Target, the retrovirus-related Pol polyprotein from transposon TNT 1-94 of Triticinae (possibly a single domain of it): MALRSKLDDIKKLDSSAITYFNKIKVLADTLTSIGRPLSDEEFASYVIKGLDAEYDNLAEAVHNAKPPLPPHELFSRLLFTEQRIEA

Starting antibody Fv, heavy and light variable domains: VH: QVQLVQSGAEVKKPGASVKVSCRASGYTSTYAVMSWVRQAPGQGLEWMGWIIDFYDMTDYSQKLQGRVTMTTDTSTNTVYMELRTLQSDDTAVYYCARQPIGIFSDESHYGLDVWGQGTTVTVSS VL: DVVMTQSPLSLPVTLGQPASISCRSSQSLLNSNGDSYLNWFQQGPGQSPRRLIYKVSNRASGVPDRFSGSGSGTDFTLKISRVEAEDVGVYYCMQTSQGQFTFGGGTKVEIK

Backbone model:
Amino acid sequence: MALRSKLDDIKKLDSSAITYFNKIKVLADTLTSIGRPLSDEEFASYVIKGLDAEYDNLAEAVHNAKPPLPPHELFSRLLFTEQRIEA
Amino acid sequence: QVQLVQSGAEVKKPGASVKVSCRASGYTSTYAVMSWVRQAPGQGLEWMGWIIDFYDMTDYSQKLQGRVTMTTDTSTNTVYMELRTLQSDDTAVYYCARQPIGIFSDESHYGLDVWGQGTTVTVSS
Amino acid sequence: DVVMTQSPLSLPVTLGQPASISCRSSQSLLNSNGDSYLNWFQQGPGQSPRRLIYKVSNRASGVPDRFSGSGSGTDFTLKISRVEAEDVGVYYCMQTSQGQFTFGGGTKVEIK
């Protein structure tokens, strides 16, 4: 589906965690709206995939989380990590 | 509050086309899935299709595939539904209905939470 | 295509008494997340439909708690614990879990 291809293309780069996460969440919500929701694991995978190497510790924590982090918890961790990197 | 305002009633002859508009007003997200649903006199609701307004993506009911086209004009927050080759059994009230997409809102992406007032299309010979 | 079958087609009820509407799908509505995207709508006379229940059992904002939804897989139920005069109208189930969206045929609730 074209929506999943668009998810693969989203990268954080210089954007804020809020802006980046919202771009992915909008597409995930769109998939839910048409009856093809992402699992929490799939959603988390897309969020991690668009992050650069400064986020590798977060990516490992997300990869190892059991059960997979729900979107609101993932967002909180992304924000926290961004703030630490900027400090 | 989000409101959906549809264009006025139409009377058409068999073989013609109709294009119904649906404009969102009030504070809104620019990200929405819009469905069109019709209801023939004395009949139930029939889903016609949806459009994702920010990606120009559509899916139409198999019954109407080839006769219906949905488009958007994001500059005016308007969605259009065009039904071609009209027959008398296309006489119905046509509704637009929205599934808004927003940050951290579970309720908004399920079902059709906001409905337009309906547009009566009459097809008579 | 997923067919949604409602019963009864007509439901005369007495004010203050419970009412129950059945919706059955021709295929399971479970998605990969274990959710079923089964919704209920009410259409009063001369009005546009409005959403009552989403995702089987969640009441939409502003819907009285006398409305409840339940079910799983292929069998779903809308209940009104105590029918009031404003509850008259036609009730529709709709699925958005499998392929194209489909509505049930409707159940007309009226006061006898």

The site was a helical surface running from target Lys25 to Ile34, flanked by Ala2, Leu3 and Lys6 near the target's N-terminus and by a loop from Gly35 to Ser39. In the starting model, the heavy chain covered the helical part and the light chain reached mainly toward the loop. Residues are numbered sequentially along each chain, not by an antibody numbering scheme. All structures and binding effects here were computed, and none has been tested experimentally.

## Round 1: heavy 54 and 55

Heavy Phe54→Leu + heavy Tyr55→Arg lowered predicted affinity, so the starting design was kept. In CDR-H2, Phe54 had rested against target Thr30, and Tyr55 against target Leu3, Lys6 and Leu27. The variant could not be placed reliably, leaving its contacts unknown. Arginine may have been a poor match for a patch made of leucines and a positively charged lysine, but the two substitutions could not be judged separately.

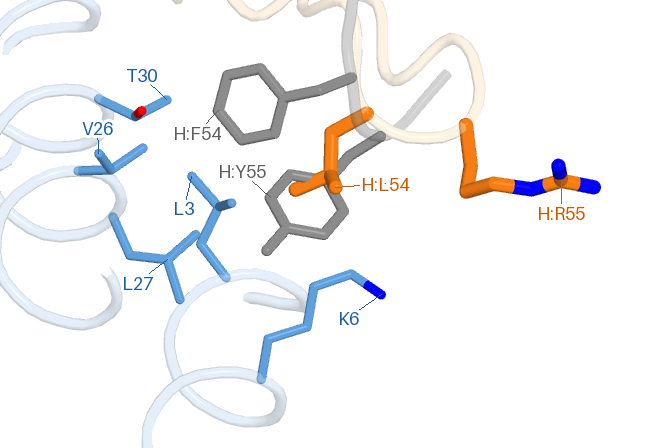
Heavy Phe54→Leu + heavy Tyr55→Arg, laid onto the earlier design's pose near target Leu3, Lys6, Val26, Leu27 and Thr30, with old side chains gray, new ones orange and target residues blue. These views use one predicted model apiece and draw its polar contacts as dashes; the description keeps to bonds found in a majority of the models.

## Round 2: light 101

With light Phe101→Ser, the antibody was predicted to bind more weakly, and the change was dropped. This CDR-L3 phenylalanine had lain against target Ile34, as had heavy Trp50. No dependable pose emerged with serine, whose small polar side chain probably could not replace the ring's hydrophobic cover over the isoleucine.

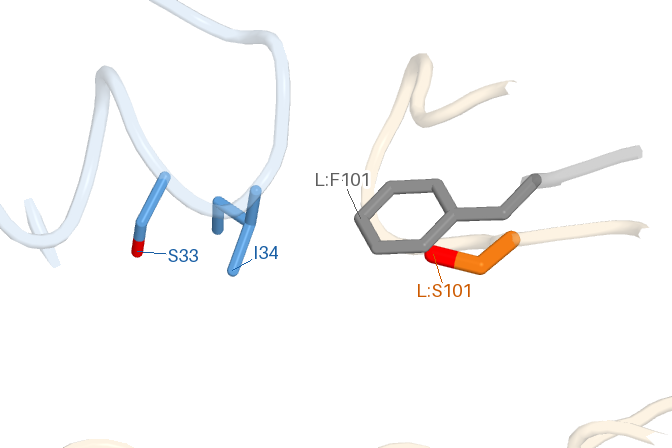
Light Phe101→Ser beside target Ser33 and Ile34.

## Round 3: heavy 57 and light 31

Heavy Met57→Glu + light Asn31→Gln raised predicted affinity, and the pair became part of the best design so far. In CDR-H2, Met57 had contacted target Ala2 and Leu3, which Glu57 only grazed. In CDR-L1, Asn31 had just reached target Pro37, whereas Gln31 settled against it and hydrogen-bonded to the backbone of target Gly35. Glutamine's extra methylene plausibly gave its amide the necessary reach, although neither substitution was tested alone.

The neighbors adjusted too. Light Asn33 exchanged its hydrogen bond to the target Leu38 backbone for contact with Pro37, light Tyr37 lost target Gly35, and heavy Ile101 lost target Thr30.

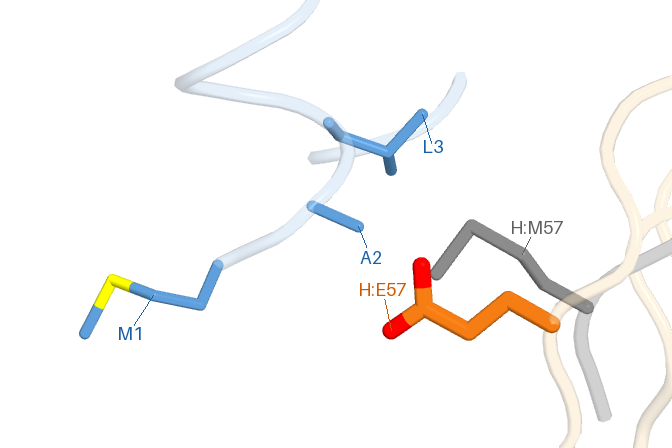
Heavy Met57→Glu near target Met1, Ala2 and Leu3.

## Round 4: heavy 54 and light 101

Predicted affinity fell with heavy Phe54→Trp + light Phe101→Ser, and neither was kept. Phe54 had been touching target Val26, Leu27 and Thr30, and the larger tryptophan retained only Val26 and Leu27. Light Ser101 gave up the contact with target Ile34, while heavy Gln99 lost its hydrogen bond to the target Ser33 backbone. Since the serine had already been unfavorable alone, this result said little about tryptophan itself.

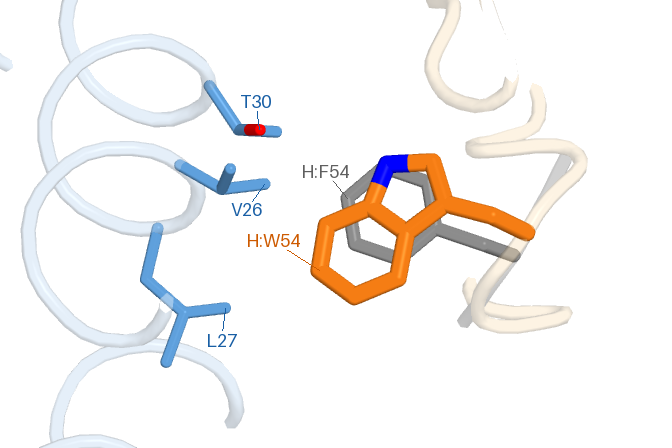
Heavy Phe54→Trp beside target Val26, Leu27 and Thr30.

## Round 5: heavy 57, 102, 103 and 109

Heavy Glu57→Met + heavy Gly102→Pro + heavy Ile103→Leu + heavy His109→Asn decreased predicted affinity, and the set was discarded. Met57 regained a firmer contact with target Leu3. In CDR-H3, Pro102 brushed target Asp29, and Leu103 added target Asn22 to the Val26 contact that isoleucine had made.

The visible loss was at heavy 109. Histidine had leaned on target Asp29 and Thr32 and used its backbone to hydrogen-bond with target Ser33, but asparagine made no lasting contact. That loss may have outweighed the gains, though any of the substitutions could have contributed.

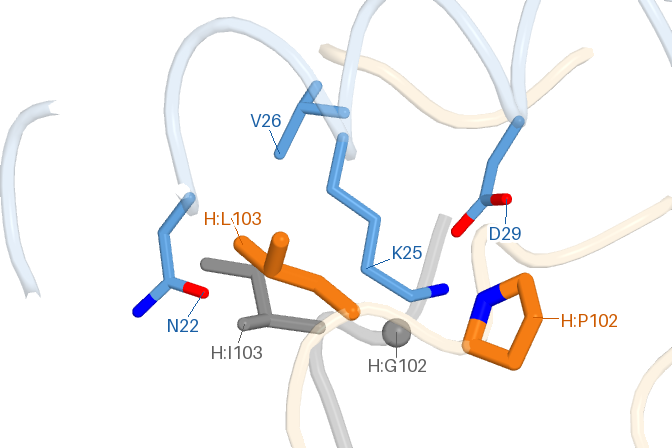
Heavy Ile103→Leu + heavy Gly102→Pro near target Asn22, Lys25, Val26 and Asp29.

## Round 6: heavy 102

On its own, heavy Gly102→Pro gave a design predicted to bind more weakly, so glycine stayed. Glycine had made no consistent target contact. Proline lightly touched target Asp29, and heavy Phe104 picked up target Asn22, so the contacts did not explain the decline. Proline restricts the backbone far more than glycine does, which might have been awkward for CDR-H3 in this particular background.

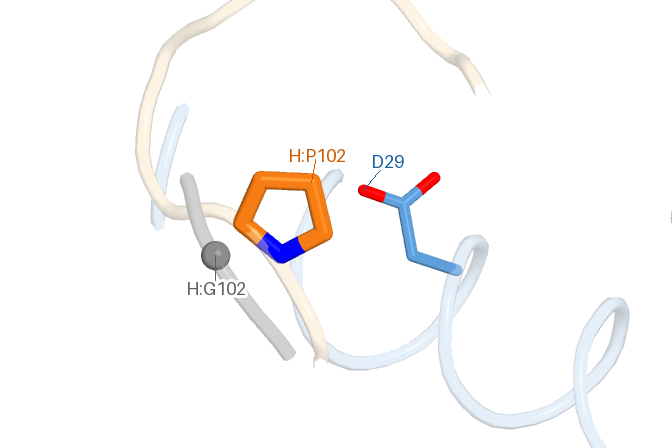
Heavy Gly102→Pro next to target Asp29.

## Round 7: heavy 32

Heavy Ala32→Ser left predicted affinity essentially unchanged and was not carried forward. Neither residue at this CDR-H1 position engaged the target, so the added hydroxyl apparently had nothing to offer the interface.

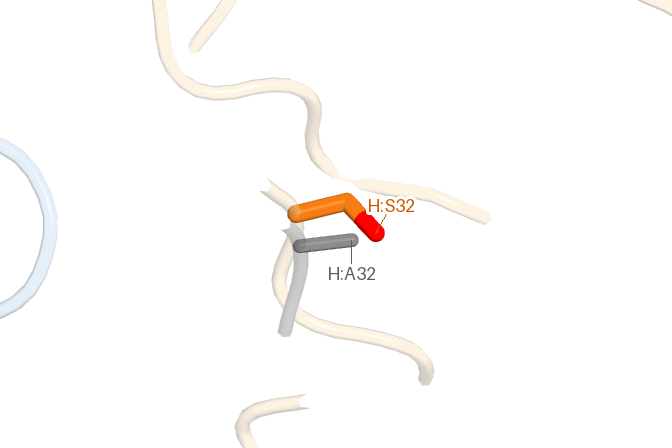
Heavy Ala32→Ser, with no target residue close enough to be drawn.

## Round 8: heavy 55

Predicted affinity fell sharply with heavy Tyr55→Lys, and tyrosine was retained. Its ring had lain against target Leu3 and Lys6, and the lysine variant had no trustworthy pose. An aromatic ring can cover both a leucine and the hydrocarbon stem of a lysine. The replacement removed that flat surface and would have brought like charges together, an interpretation that also fitted the arginine in round 1.

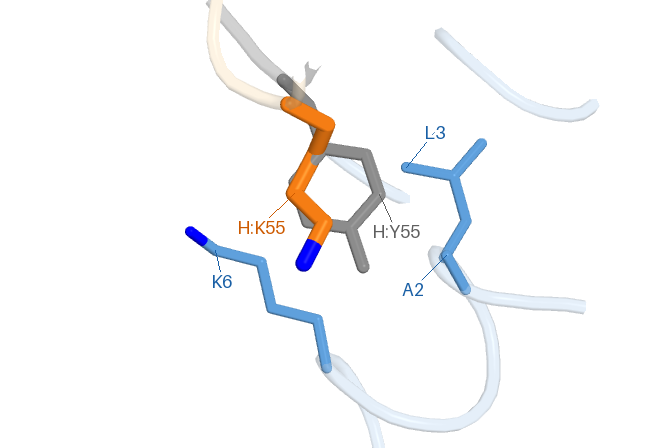
Heavy Tyr55→Lys near target Ala2, Leu3 and Lys6.

## Round 9: heavy 57 and 103

Heavy Glu57→Arg + heavy Ile103→Leu caused a large decrease in predicted affinity and was rejected. Glu57 had sat at the edge of target Ala2 and Leu3, and Ile103 against target Val26. The variant's position on the target was uncertain. Leu103 had been compatible with a defined pose in round 5, which made arginine the likelier culprit, perhaps through repulsion from nearby target Lys6. That remained an inference, since it was never tried alone.

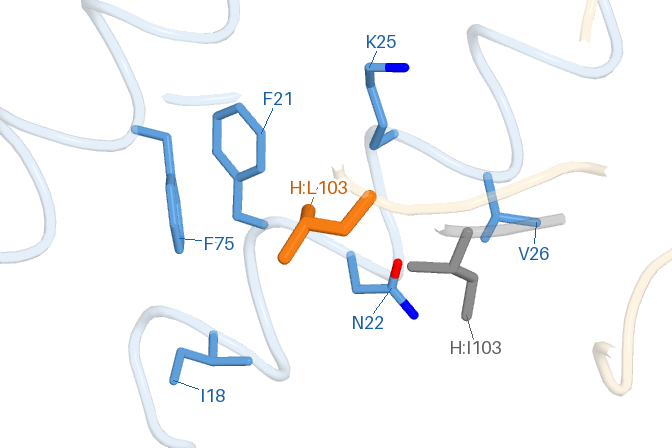
Heavy Ile103→Leu with target Ile18, Phe21, Asn22, Lys25, Val26 and Phe75.

## Round 10: heavy 50

The heavy Trp50→Val variant was predicted to bind more weakly and was set aside. This CDR-H2 tryptophan had pressed against target Ile34, and the model could not settle on a pose with valine. Valine is hydrophobic but much shorter, so this result and round 2 together suggested that the residues around target Ile34 needed bulk as well as nonpolar character.

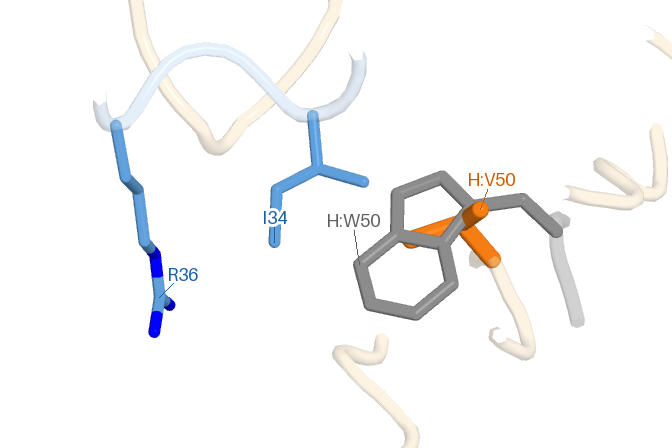
Heavy Trp50→Val near target Ile34 and Arg36.

## Round 11: heavy 33, 52 and 104, and light 31

With heavy Val33→Leu + heavy Ile52→Phe + heavy Phe104→Leu + light Gln31→Arg, predicted affinity fell steeply, and none was adopted. Heavy Val33 had contacted target Ile34, heavy Ile52 had met target Leu3 and Thr30, and light Gln31 had held target Gly35 and Pro37. Heavy Phe104 had had no stable partner.

No reliable complex was obtained. Larger side chains at heavy 33 and 52 may have crowded the helix, and arginine may have disrupted the glutamine's backbone hydrogen bond, but these possibilities could not be separated.

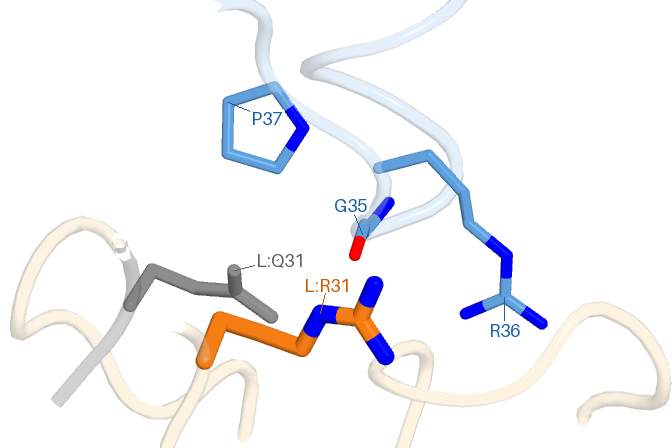
Light Gln31→Arg beside target Gly35, Arg36 and Pro37.

## Round 12: heavy 55, 57 and 104, and light 96

Heavy Tyr55→Asn + heavy Glu57→Asp + heavy Phe104→Thr + light Thr96→Gly was predicted to bind far more weakly, leaving the best design so far in place. The variant's contacts could not be modeled with confidence. Beforehand, heavy Glu57 had only skimmed the target's N-terminus, light Thr96 in CDR-L3 had skimmed target Ser33, Ile34 and Gly35, and heavy Phe104 had made no regular contact.

The most substantial contact at stake was that of heavy Tyr55 with target Leu3 and Lys6. Asparagine is uncharged, so if this position was responsible, losing the ring mattered even without charge repulsion.

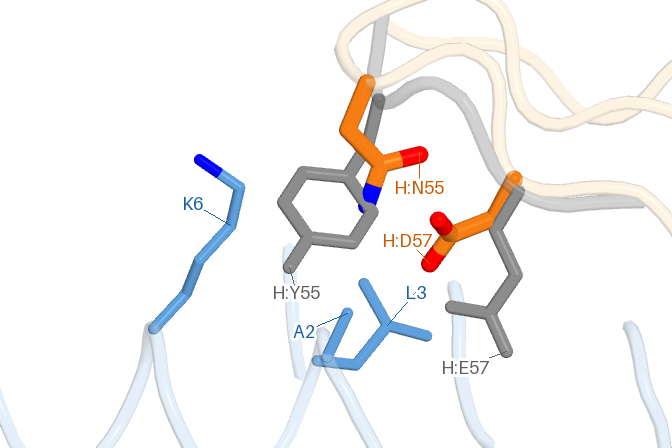
Heavy Tyr55→Asn + heavy Glu57→Asp near target Ala2, Leu3 and Lys6.

## Round 13: heavy 104 and light 97

Predicted affinity decreased with heavy Phe104→Tyr + light Ser97→Asp, so both were dropped. Neither aromatic at heavy 104 held a target contact, and aspartate in CDR-L3 approached target Gly35 as loosely as serine had. Light Asn33, however, lost its contact with target Pro37. A new charge without a partner may have unsettled the light chain's fit, but the contacts offered only a partial explanation.

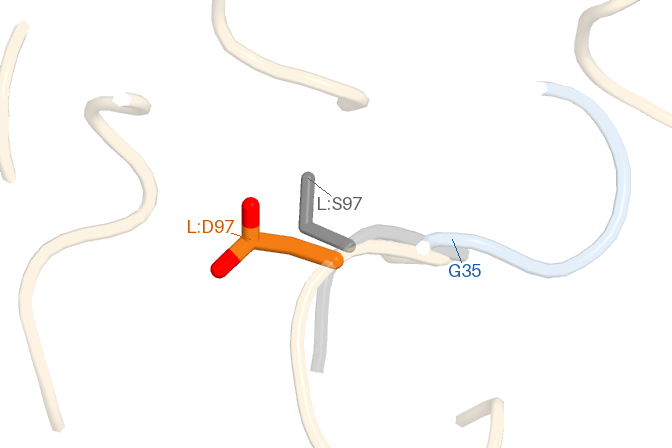
Light Ser97→Asp next to target Gly35.

## Round 14: heavy 53, 54, 102 and 112

Heavy Asp53→Glu + heavy Phe54→Leu + heavy Gly102→Pro + heavy Leu112→Met increased predicted affinity, and all four entered the best design so far. Heavy 53 and 112 were out of contact both before and after. Leu54 gave up phenylalanine's contacts with target Val26, Leu27 and Thr30, and heavy Tyr31 also lost Val26.

In exchange, heavy Tyr55 reached target Thr30 and hydrogen-bonded to the target Leu27 backbone, heavy Glu57 met target Lys6, and Pro102 sat against target Asp29. The smaller residue at heavy 54 may have let the tyrosine move closer, an option unavailable in round 1, where the tyrosine was also replaced. No single substitution could be credited, and proline's earlier result alone suggested that its effect depended on its surroundings.

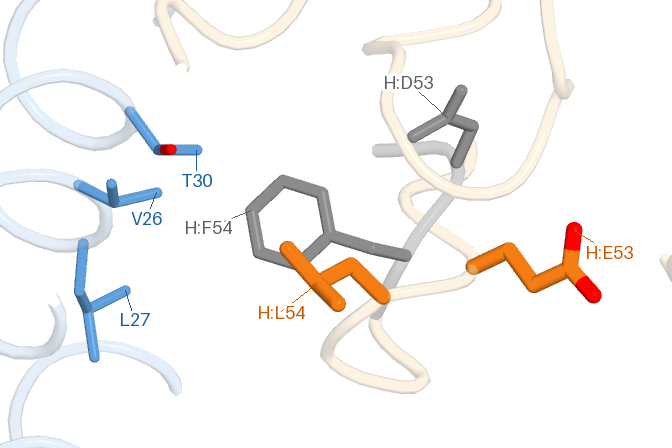
Heavy Phe54→Leu + heavy Asp53→Glu near target Val26, Leu27 and Thr30.

## Round 15: heavy 101

Heavy Ile101→Arg sent predicted affinity sharply down and was not kept. In the best design so far, this CDR-H3 isoleucine had been touching target Thr30. With arginine, no convincing pose was found. A long, charged side chain was probably hard to accommodate where a compact nonpolar one had fitted, even with acidic target Asp29 nearby.

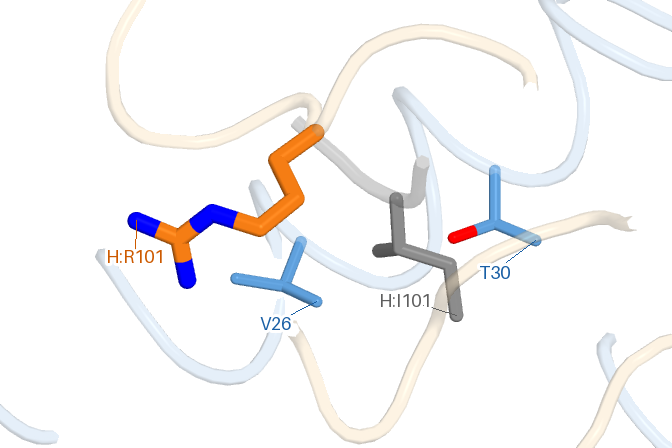
Heavy Ile101→Arg beside target Val26 and Thr30.

## Round 16: heavy 29

Predicted affinity rose substantially with heavy Ser29→Ile, which was carried forward. Neither side chain at this CDR-H1 position made a sustained target contact. The gains appeared in CDR-H3, where heavy Ile103 came against target Lys25 and Asp29 and formed a hydrogen bond from its backbone to Asp29. Antibodies commonly have a hydrophobic residue here that anchors CDR-H1 in the domain, so isoleucine may have helped indirectly by organizing the neighboring loops.

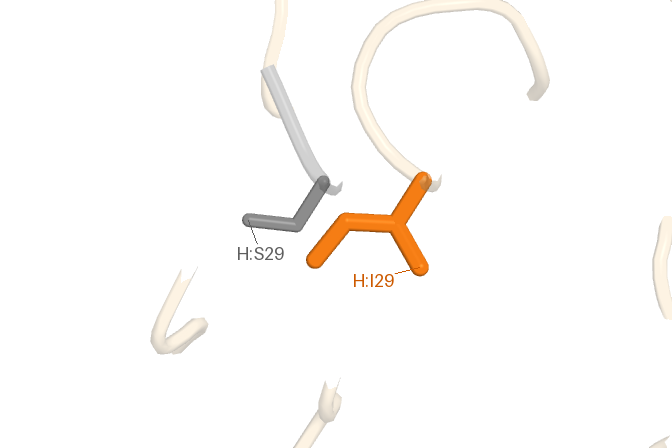
Heavy Ser29→Ile, with no target residue near enough to be shown.

## The resulting design

The round 16 design was the best overall, with a confidently modeled interface and much higher predicted affinity than the start. It carried heavy Ser29→Ile + heavy Asp53→Glu + heavy Phe54→Leu + heavy Met57→Glu + heavy Gly102→Pro + heavy Leu112→Met + light Asn31→Gln.

Final sequence: VH: QVQLVQSGAEVKKPGASVKVSCRASGYTITYAVMSWVRQAPGQGLEWMGWIIELYDETDYSQKLQGRVTMTTDTSTNTVYMELRTLQSDDTAVYYCARQPIPIFSDESHYGMDVWGQGTTVTVSS VL: DVVMTQSPLSLPVTLGQPASISCRSSQSLLQSNGDSYLNWFQQGPGQSPRRLIYKVSNRASGVPDRFSGSGSGTDFTLKISRVEAEDVGVYYCMQTSQGQFTFGGGTKVEIK

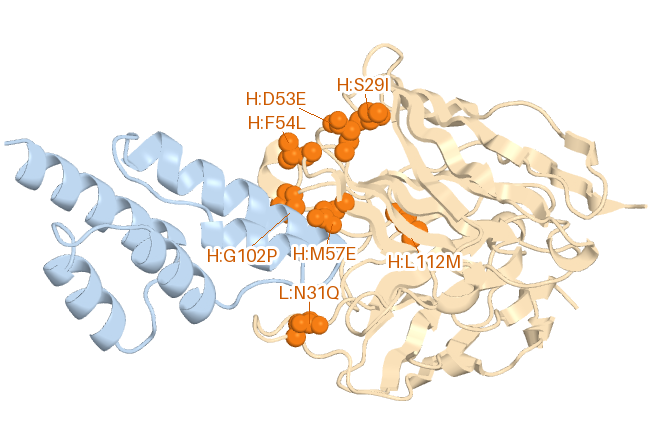
The whole final complex, with the target pale blue, the binder pale orange and side chains that differ from the start shown as orange spheres.

## What this target wants from a binder

The predictions favored large aromatics around target Ile34, supplied by heavy Trp50 and light Phe101 alongside heavy Val33. They also favored tyrosine at heavy 55, whose ring covered target Leu3, Lys6, Leu27 and Thr30 while it hydrogen-bonded to the Leu27 backbone. Next to it, heavy Glu57 ended up in a salt bridge with target Lys6.

From target Lys25 to Thr30, the favored partners were nonpolar: heavy Ile52, Ile101, Pro102, Ile103 and Phe104. Further along, the models relied on hydrogen bonds to the target backbone, from heavy Gln99 and Tyr110 at Ser33, heavy Tyr110 and light Gln31 at Gly35, and light Ser32 at Pro37. The backbone of light Thr96, Ser97 and Gly99 bonded to target Arg36, while light Gln31, Asn33 and Tyr37 surrounded target Pro37. Away from the interface, isoleucine at heavy 29 was strongly favored over serine.

The predictions argued against shrinking the aromatics at target Ile34, replacing heavy Tyr55, or putting a positive charge at heavy 55, 101 or, less certainly, 57. Leucine at heavy 54 and proline at heavy 102 were favored only as part of the round 14 combination and should not be assumed to help alone.